A binder at this site has to cover exposed hydrophobic and aromatic side chains while accommodating the charged and polar groups among them, which are costly to strip of water. The target is a heme ABC transporter ATP-binding protein from Comamonadaceae.

Target sequence: MDDGSLHCQDIRLTAYRQGPLLARVDAQLRPSRVTAILGPNGAGKSTLLAALCGTQSPRQGQVLWDGAPLAQLPAAQRARRMAVMHQDTQLAFAFTVQEVVEMGRYPHRQHPAPDEAAIVQHCMQATGVAGLAQRALASLSGGERARVQLARALAQIPPEGQAQSGSRWLLLDEPTAALDLQHQHHAMALVRERSSCDGLGVIVVLHDLNLALRYADEVLLLPGQGEAALLGPVHAVLTLPTIARVWRIHGEMQTARDGTPQFIAGAHCAQLPGMDAPVALGAV

The starting design, a 66-residue minibinder: VSDDDVSDAEVRRAMRITFQKLFIGSTDEDEDDEEWFRDLELSDEAFGELARIVRRDDLEELRRAQ

Here is the predicted structure of the unmutated complex.
Amino acid sequence: MDDGSLHCQDIRLTAYRQGPLLARVDAQLRPSRVTAILGPNGAGKSTLLAALCGTQSPRQGQVLWDGAPLAQLPAAQRARRMAVMHQDTQLAFAFTVQEVVEMGRYPHRQHPAPDEAAIVQHCMQATGVAGLAQRALASLSGGERARVQLARALAQIPPEGQAQSGSRWLLLDEPTAALDLQHQHHAMALVRERSSCDGLGVIVVLHDLNLALRYADEVLLLPGQGEAALLGPVHAVLTLPTIARVWRIHGEMQTARDGTPQFIAGAHCAQLPGMDAPVALGAV
Amino acid sequence: VSDDDVSDAEVRRAMRITFQKLFIGSTDEDEDDEEWFRDLELSDEAFGELARIVRRDDLEELRRAQ
Repeated sequence: MDDGSLHCQDIRLTAYRQGPLLARVDAQLRPSRVTAILGPNGAGKSTLLAALCGTQSPRQGQVLWDGAPLAQLPAAQRARRMAVMHQDTQLAFAFTVQEVVEMGRYPHRQHPAPDEAAIVQHCMQATGVAGLAQRALASLSGGERARVQLARALAQIPPEGQAQSGSRWLLLDEPTAALDLQHQHHAMALVRERSSCDGLGVIVVLHDLNLALRYADEVLLLPGQGEAALLGPVHAVLTLPTIARVWRIHGEMQTARDGTPQFIAGAHCAQLPGMDAPVALGAV
Repeated sequence: VSDDDVSDAEVRRAMRITFQKLFIGSTDEDEDDEEWFRDLELSDEAFGELARIVRRDDLEELRRAQ
């Protein structure tokens, strides 16, 4: 029985057609959970996201969506069940926040929901941009624009499955990069709630290991330099040995008061006037 | 010198580029090349609604000036 998936079937990723191998990925991503894509800069995280949404074909292998090659699915069909939040989207016209979020409904124009305006309003409220509804997108800060793009992406994915039982996906390219700490946690909690309550498959590119440790169910780790990716439960993948190997940083795991393990990077201790020994922040 | 009118063809092209950026991401010189993107291209009806939104910004400014 197929419960829906995005399956990277032995894909090989390059930055461009003749470029060096960035990653090898053979992994099956499931809906109803948050999968964080992690890895050092240059490991192929954005290239993988582009392959998953169909904007860039992998050099080898293929992506299957619910068992069908992604490349063979019509774009309108994909857009009704997959929303992608791209990093730093610039628009040519002076659209308001509300108009941008309404554009998320465009793939559903031939079969609209009973209350399209309610969908748009709920998404703006959930991302904290409803008070900005009449502002021009160009007048917003980078963090405000990121929250508007998240609202647009959420409006694109219907709250309930349509006539078909296919999987539904939210792909997020560094959605927290321009946000302050409170908005980072709010955004991650929101998409986690959508995955658990609405059955969405959420795939999110992150740099912050601690956001992944708190909000992801699984990690798809790209180690870099053409190595094979590792998919697994977040706490099985993000271990101290793995973090040290992949990011070349040592530290310790400390349990937050709510029970969540969190990584604390070991500081290179700088004792003025000398900078010799690391500070004992646990295990040196 | 023109009358500041933007032709329907120019609006349609700009909106197509906007939708490519919005639903696919930042693109390059081949952004019009993808067959799969054709299913997302504006119908005449959707184009008319979105073009009205663009031109409505000018009308709303006039209404606020009263």

All structures and outcomes here come from computation, not from an assay.

## Mutant 1: A46Q

Binder A46 lies in helix 3 and has no assignable contacts, because the starting design cannot be placed reliably on the target. Glutamine leaves predicted binding about the same. Placement stays uncertain, and the start remains the running best.

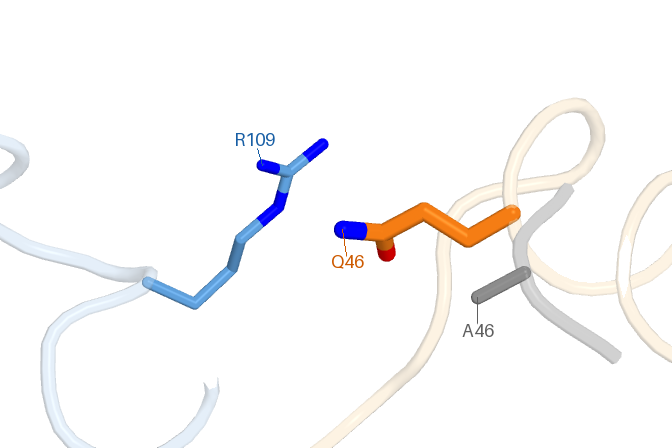
A46Q near target R109, with the old binder laid onto the new pose; old side chains are gray, new ones orange and target residues blue. In every panel, a dashed line is a polar contact in that particular model; the text follows the consensus of the predictions, so the two can differ.

## Mutant 2: F23N

Binder F23, also without assignable contacts, sits in the loop after helix 1. With asparagine, the modelled interaction gets far stronger, and this becomes the running best. The binder now docks in a defined way, with N23 against target V84. A small polar amide probably fits where a bulky ring cannot.

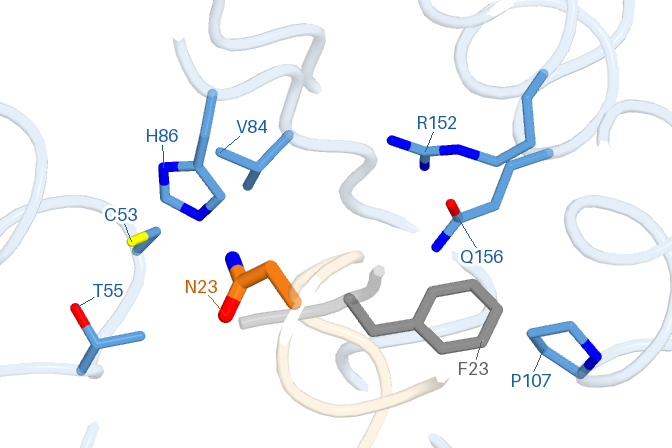
F23N among target V84, H86, R152 and Q156.

## Mutant 3: F19L, N23D, I24F, D57Y

In the running best, helix 1 residue F19 rests on target M103 and Y106. Loop residues N23 and I24 meet target V84 and Q156 respectively, and D57 in helix 3 grazes target A94. Together, the substitutions are predicted to impair binding severely and are dropped. The defined docking disappears, but no single change can be blamed.

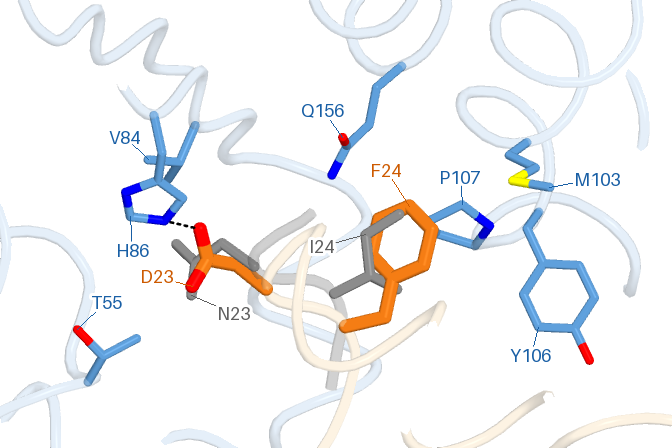
I24F and N23D near target V84, H86, P107 and Q156.

## Mutant 4: L42Y

Binder L42, in the loop between helices 2 and 3, leans on target Y106. By the model, the tyrosine mutant is far less likely to bind, so leucine stays. No reliable complex forms, perhaps because the larger, more rigid side chain crowds the target's ring.

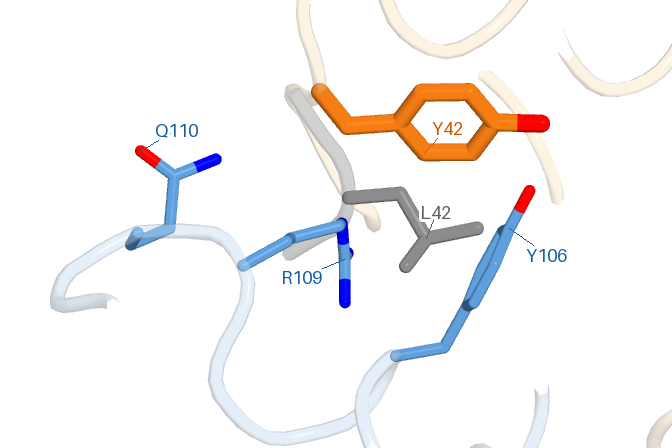
L42Y beside target Y106, R109 and Q110.

## Mutant 5: T18K, D39M, I53Y, D57W

Binder T18 in helix 1 nestles against target L91, F95 and M103, and I53 in helix 3 contacts target F95 and E99. Binder D39 and D57 brush target A76 and A94 respectively. The modelled interaction gets much weaker, and nothing is kept. Docking becomes uncertain. Burying a lysine among hydrophobic residues is a plausible cause, though it is not tested alone.

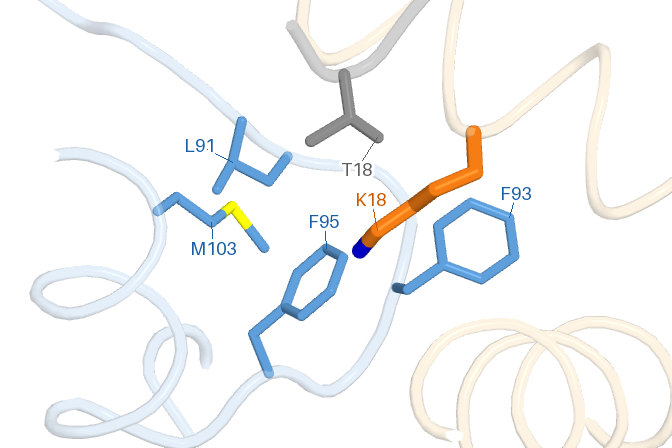
T18K, laid onto the earlier design's pose, with target L91, F93, F95 and M103.

## Mutant 6: S26V, W36F, R56K, D58M

Binder loop residue S26 lightly touches target A75, while R56 in helix 3 forms a salt bridge with target E99 and a hydrogen bond to the A94 backbone. Binder W36 (helix 2) and D58 (helix 3) have no consistent target partners. This set is predicted to improve binding, and all four carry forward.

V26 now sits against target A75 and M58 skims target F93, while F36 and K56 make no lasting contact. Binder L22 and D39 gain backbone hydrogen bonds to target R152 and A76, and I24 meets target P107. Some contacts go, including binder E49's salt bridge with target R109. Added nonpolar contact may help, but the credit cannot be divided.

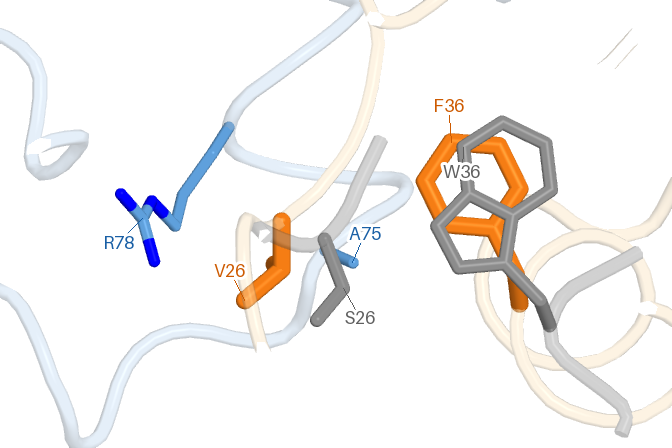
S26V and W36F, with target A75 and R78.

## Mutant 7: E41Q

Binder loop residue E41 touches target A76, pairs with R80's charge and hydrogen-bonds through its backbone to Q110. Predicted binding hardly moves with glutamine, so glutamate stays. Q41 keeps these partners, trading the salt bridge for a hydrogen bond, which suggests that the charge is dispensable.

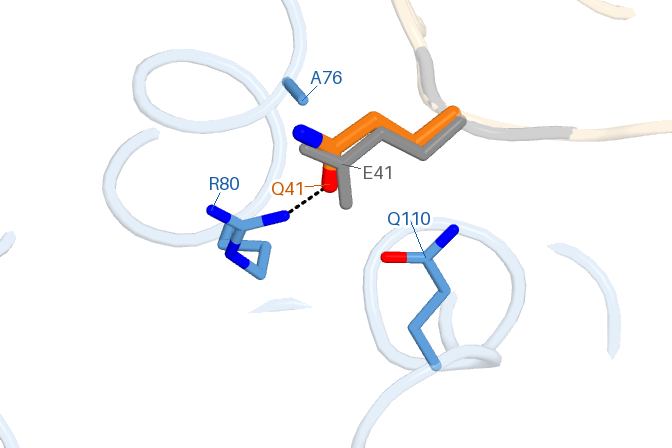
E41Q with target A76, R80 and Q110.

## Mutant 8: G25P

Binder G25, in the loop after helix 1, only just reaches target A79. Proline is predicted to impair binding greatly and is discarded. It contacts target A75 and A79, and other contacts appear, but binder D39, L40 and E41 lose their hold on target A75 and A76. Proline's restricted backbone probably reshapes the loop and displaces that segment.

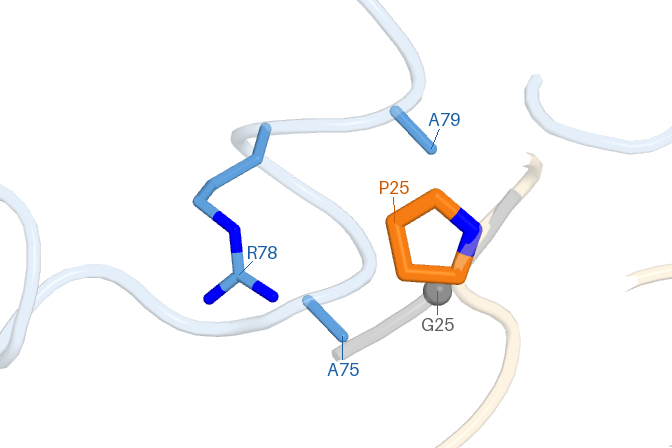
G25P beside target A75, R78 and A79.

## Mutant 9: N23Y

Binder N23 lies against target V84. Tyrosine makes the design far less likely to bind, by the model, and asparagine is retained. As with the original phenylalanine, the binder finds no dependable placement, supporting the inference that large rings do not fit here.

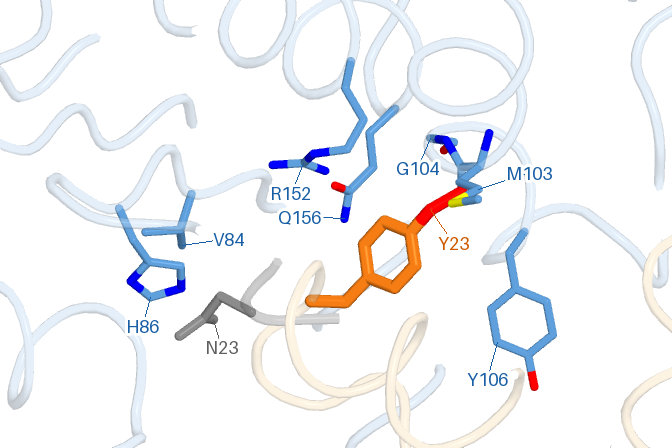
N23Y among target V84, H86, M103 and R152.

## Mutant 10: I24D

Binder I24 rests on target P107. The modelled interaction weakens sharply with aspartate, which is not kept. Docking is again unresolved, plausibly because a carboxylate loses water without compensation beside a nonpolar proline ring.

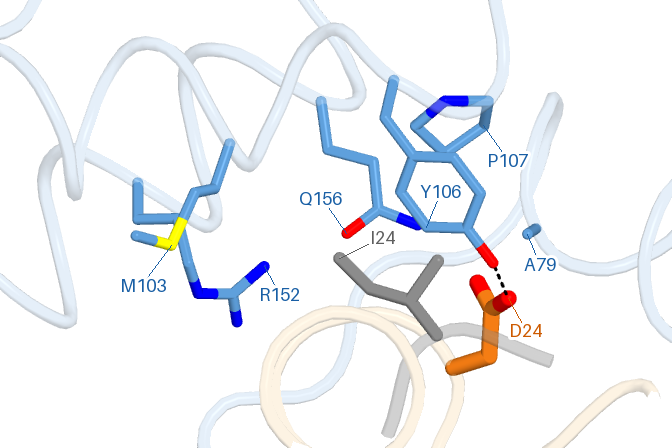
I24D near target M103, Y106, P107 and Q156.

## Mutant 11: N23S, I24V, G25N, F47R

Binder N23, I24 and G25 touch target V84, P107 and, faintly, A79. F47 in helix 3 contacts target Y106 and makes a backbone hydrogen bond to it. Predicted binding falls steeply, leaving the running best unchanged. Without a trustworthy complex, the contacts cannot separate the loop changes from the loss of the ring.

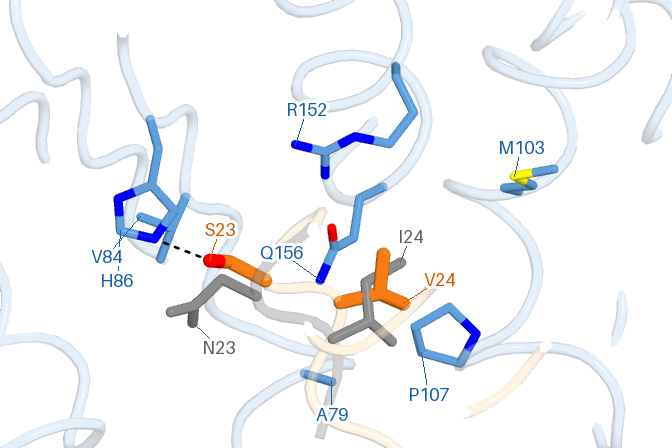
I24V and N23S near target V84, H86 and P107.

## Mutant 12: D57Y

Binder D57 now touches target F93 and hydrogen-bonds to the A94 backbone. With tyrosine the modelled interaction gets stronger, giving a new running best. Y57 keeps that bond, adds one to target E99 and spreads across F93, A94, F95 and E99. Its ring likely suits this aromatic patch while its hydroxyl serves the polar edge, outweighing contacts lost by binder I24, L42 and F47. The same substitution appears in mutant 3, so a group's outcome need not apply to each member.

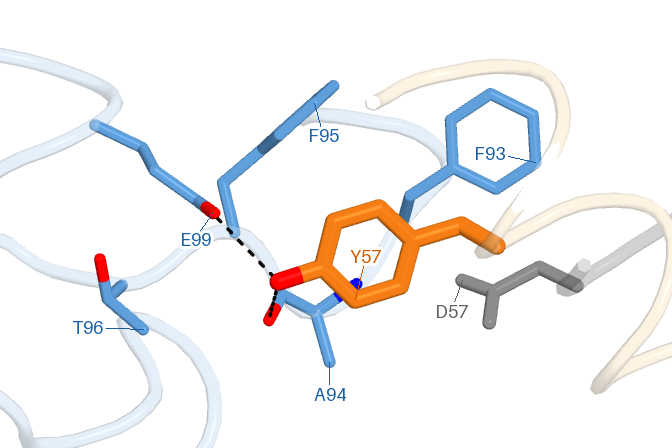
D57Y with target F93, A94, F95 and E99.

## Mutant 13: D39E

Binder D39 in helix 2 shares a backbone-to-backbone hydrogen bond with target A76. Glutamate makes no appreciable difference to predicted binding and is not adopted. The bond persists, presumably because it does not involve the side chain.

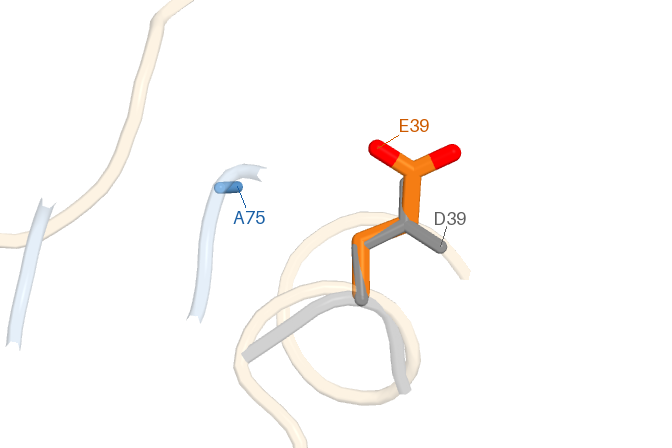
D39E near target A75.

## Mutant 14: D39M

The same aspartate, bonded through its backbone to target A76, becomes methionine. The design is about as likely to bind, by the model, so D39 stays. M39 keeps the bond and reaches target A75, while binder V26 shifts from target A75 and R78 to T55. Again, the backbone seems to matter more than the side chain.

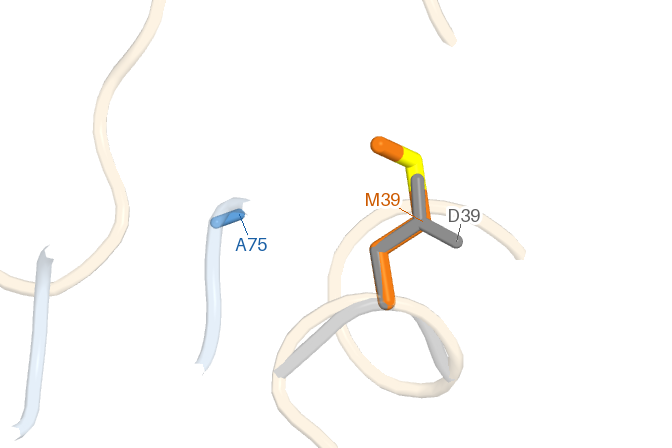
D39M near target A75.

## The overall best and what the target favors

Mutant 12 is the overall best, predicted to bind far better than the start. It carries F23N, S26V, W36F, R56K, D57Y and D58M.

Final sequence: VSDDDVSDAEVRRAMRITFQKLNIGVTDEDEDDEEFFRDLELSDEAFGELARIVRKYMLEELRRAQ

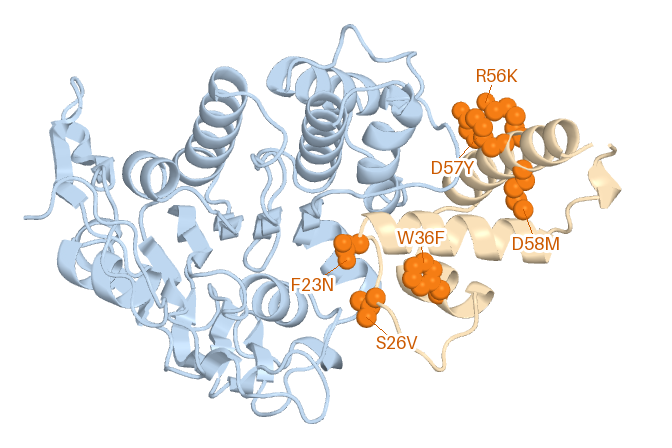
The final complex, with the target pale blue, the binder pale orange and side chains that differ from the start as orange spheres.

The predictions favor largely nonpolar cover for target L91, F93, F95, M103 and Y106. Binder T18, F19 and L22 supply it from helix 1, and L50, I53, V54, Y57 and M58 from helix 3. Only Y57 among these is tested alone. Around them, binder E41, E49 and K56 form salt bridges with target R80, R109 and E99 in the final complex, although a neutral amide serves about equally at 41.

In the loop after helix 1, the predictions favor asparagine at 23, which ends up against target V84 and hydrogen-bonded to H86, along with a nonpolar residue at 24 and glycine at 25. Position 39 bonds through its backbone and tolerates acidic or nonpolar side chains. The model argues against large rings at 23, aspartate at 24, proline at 25 and tyrosine at 42.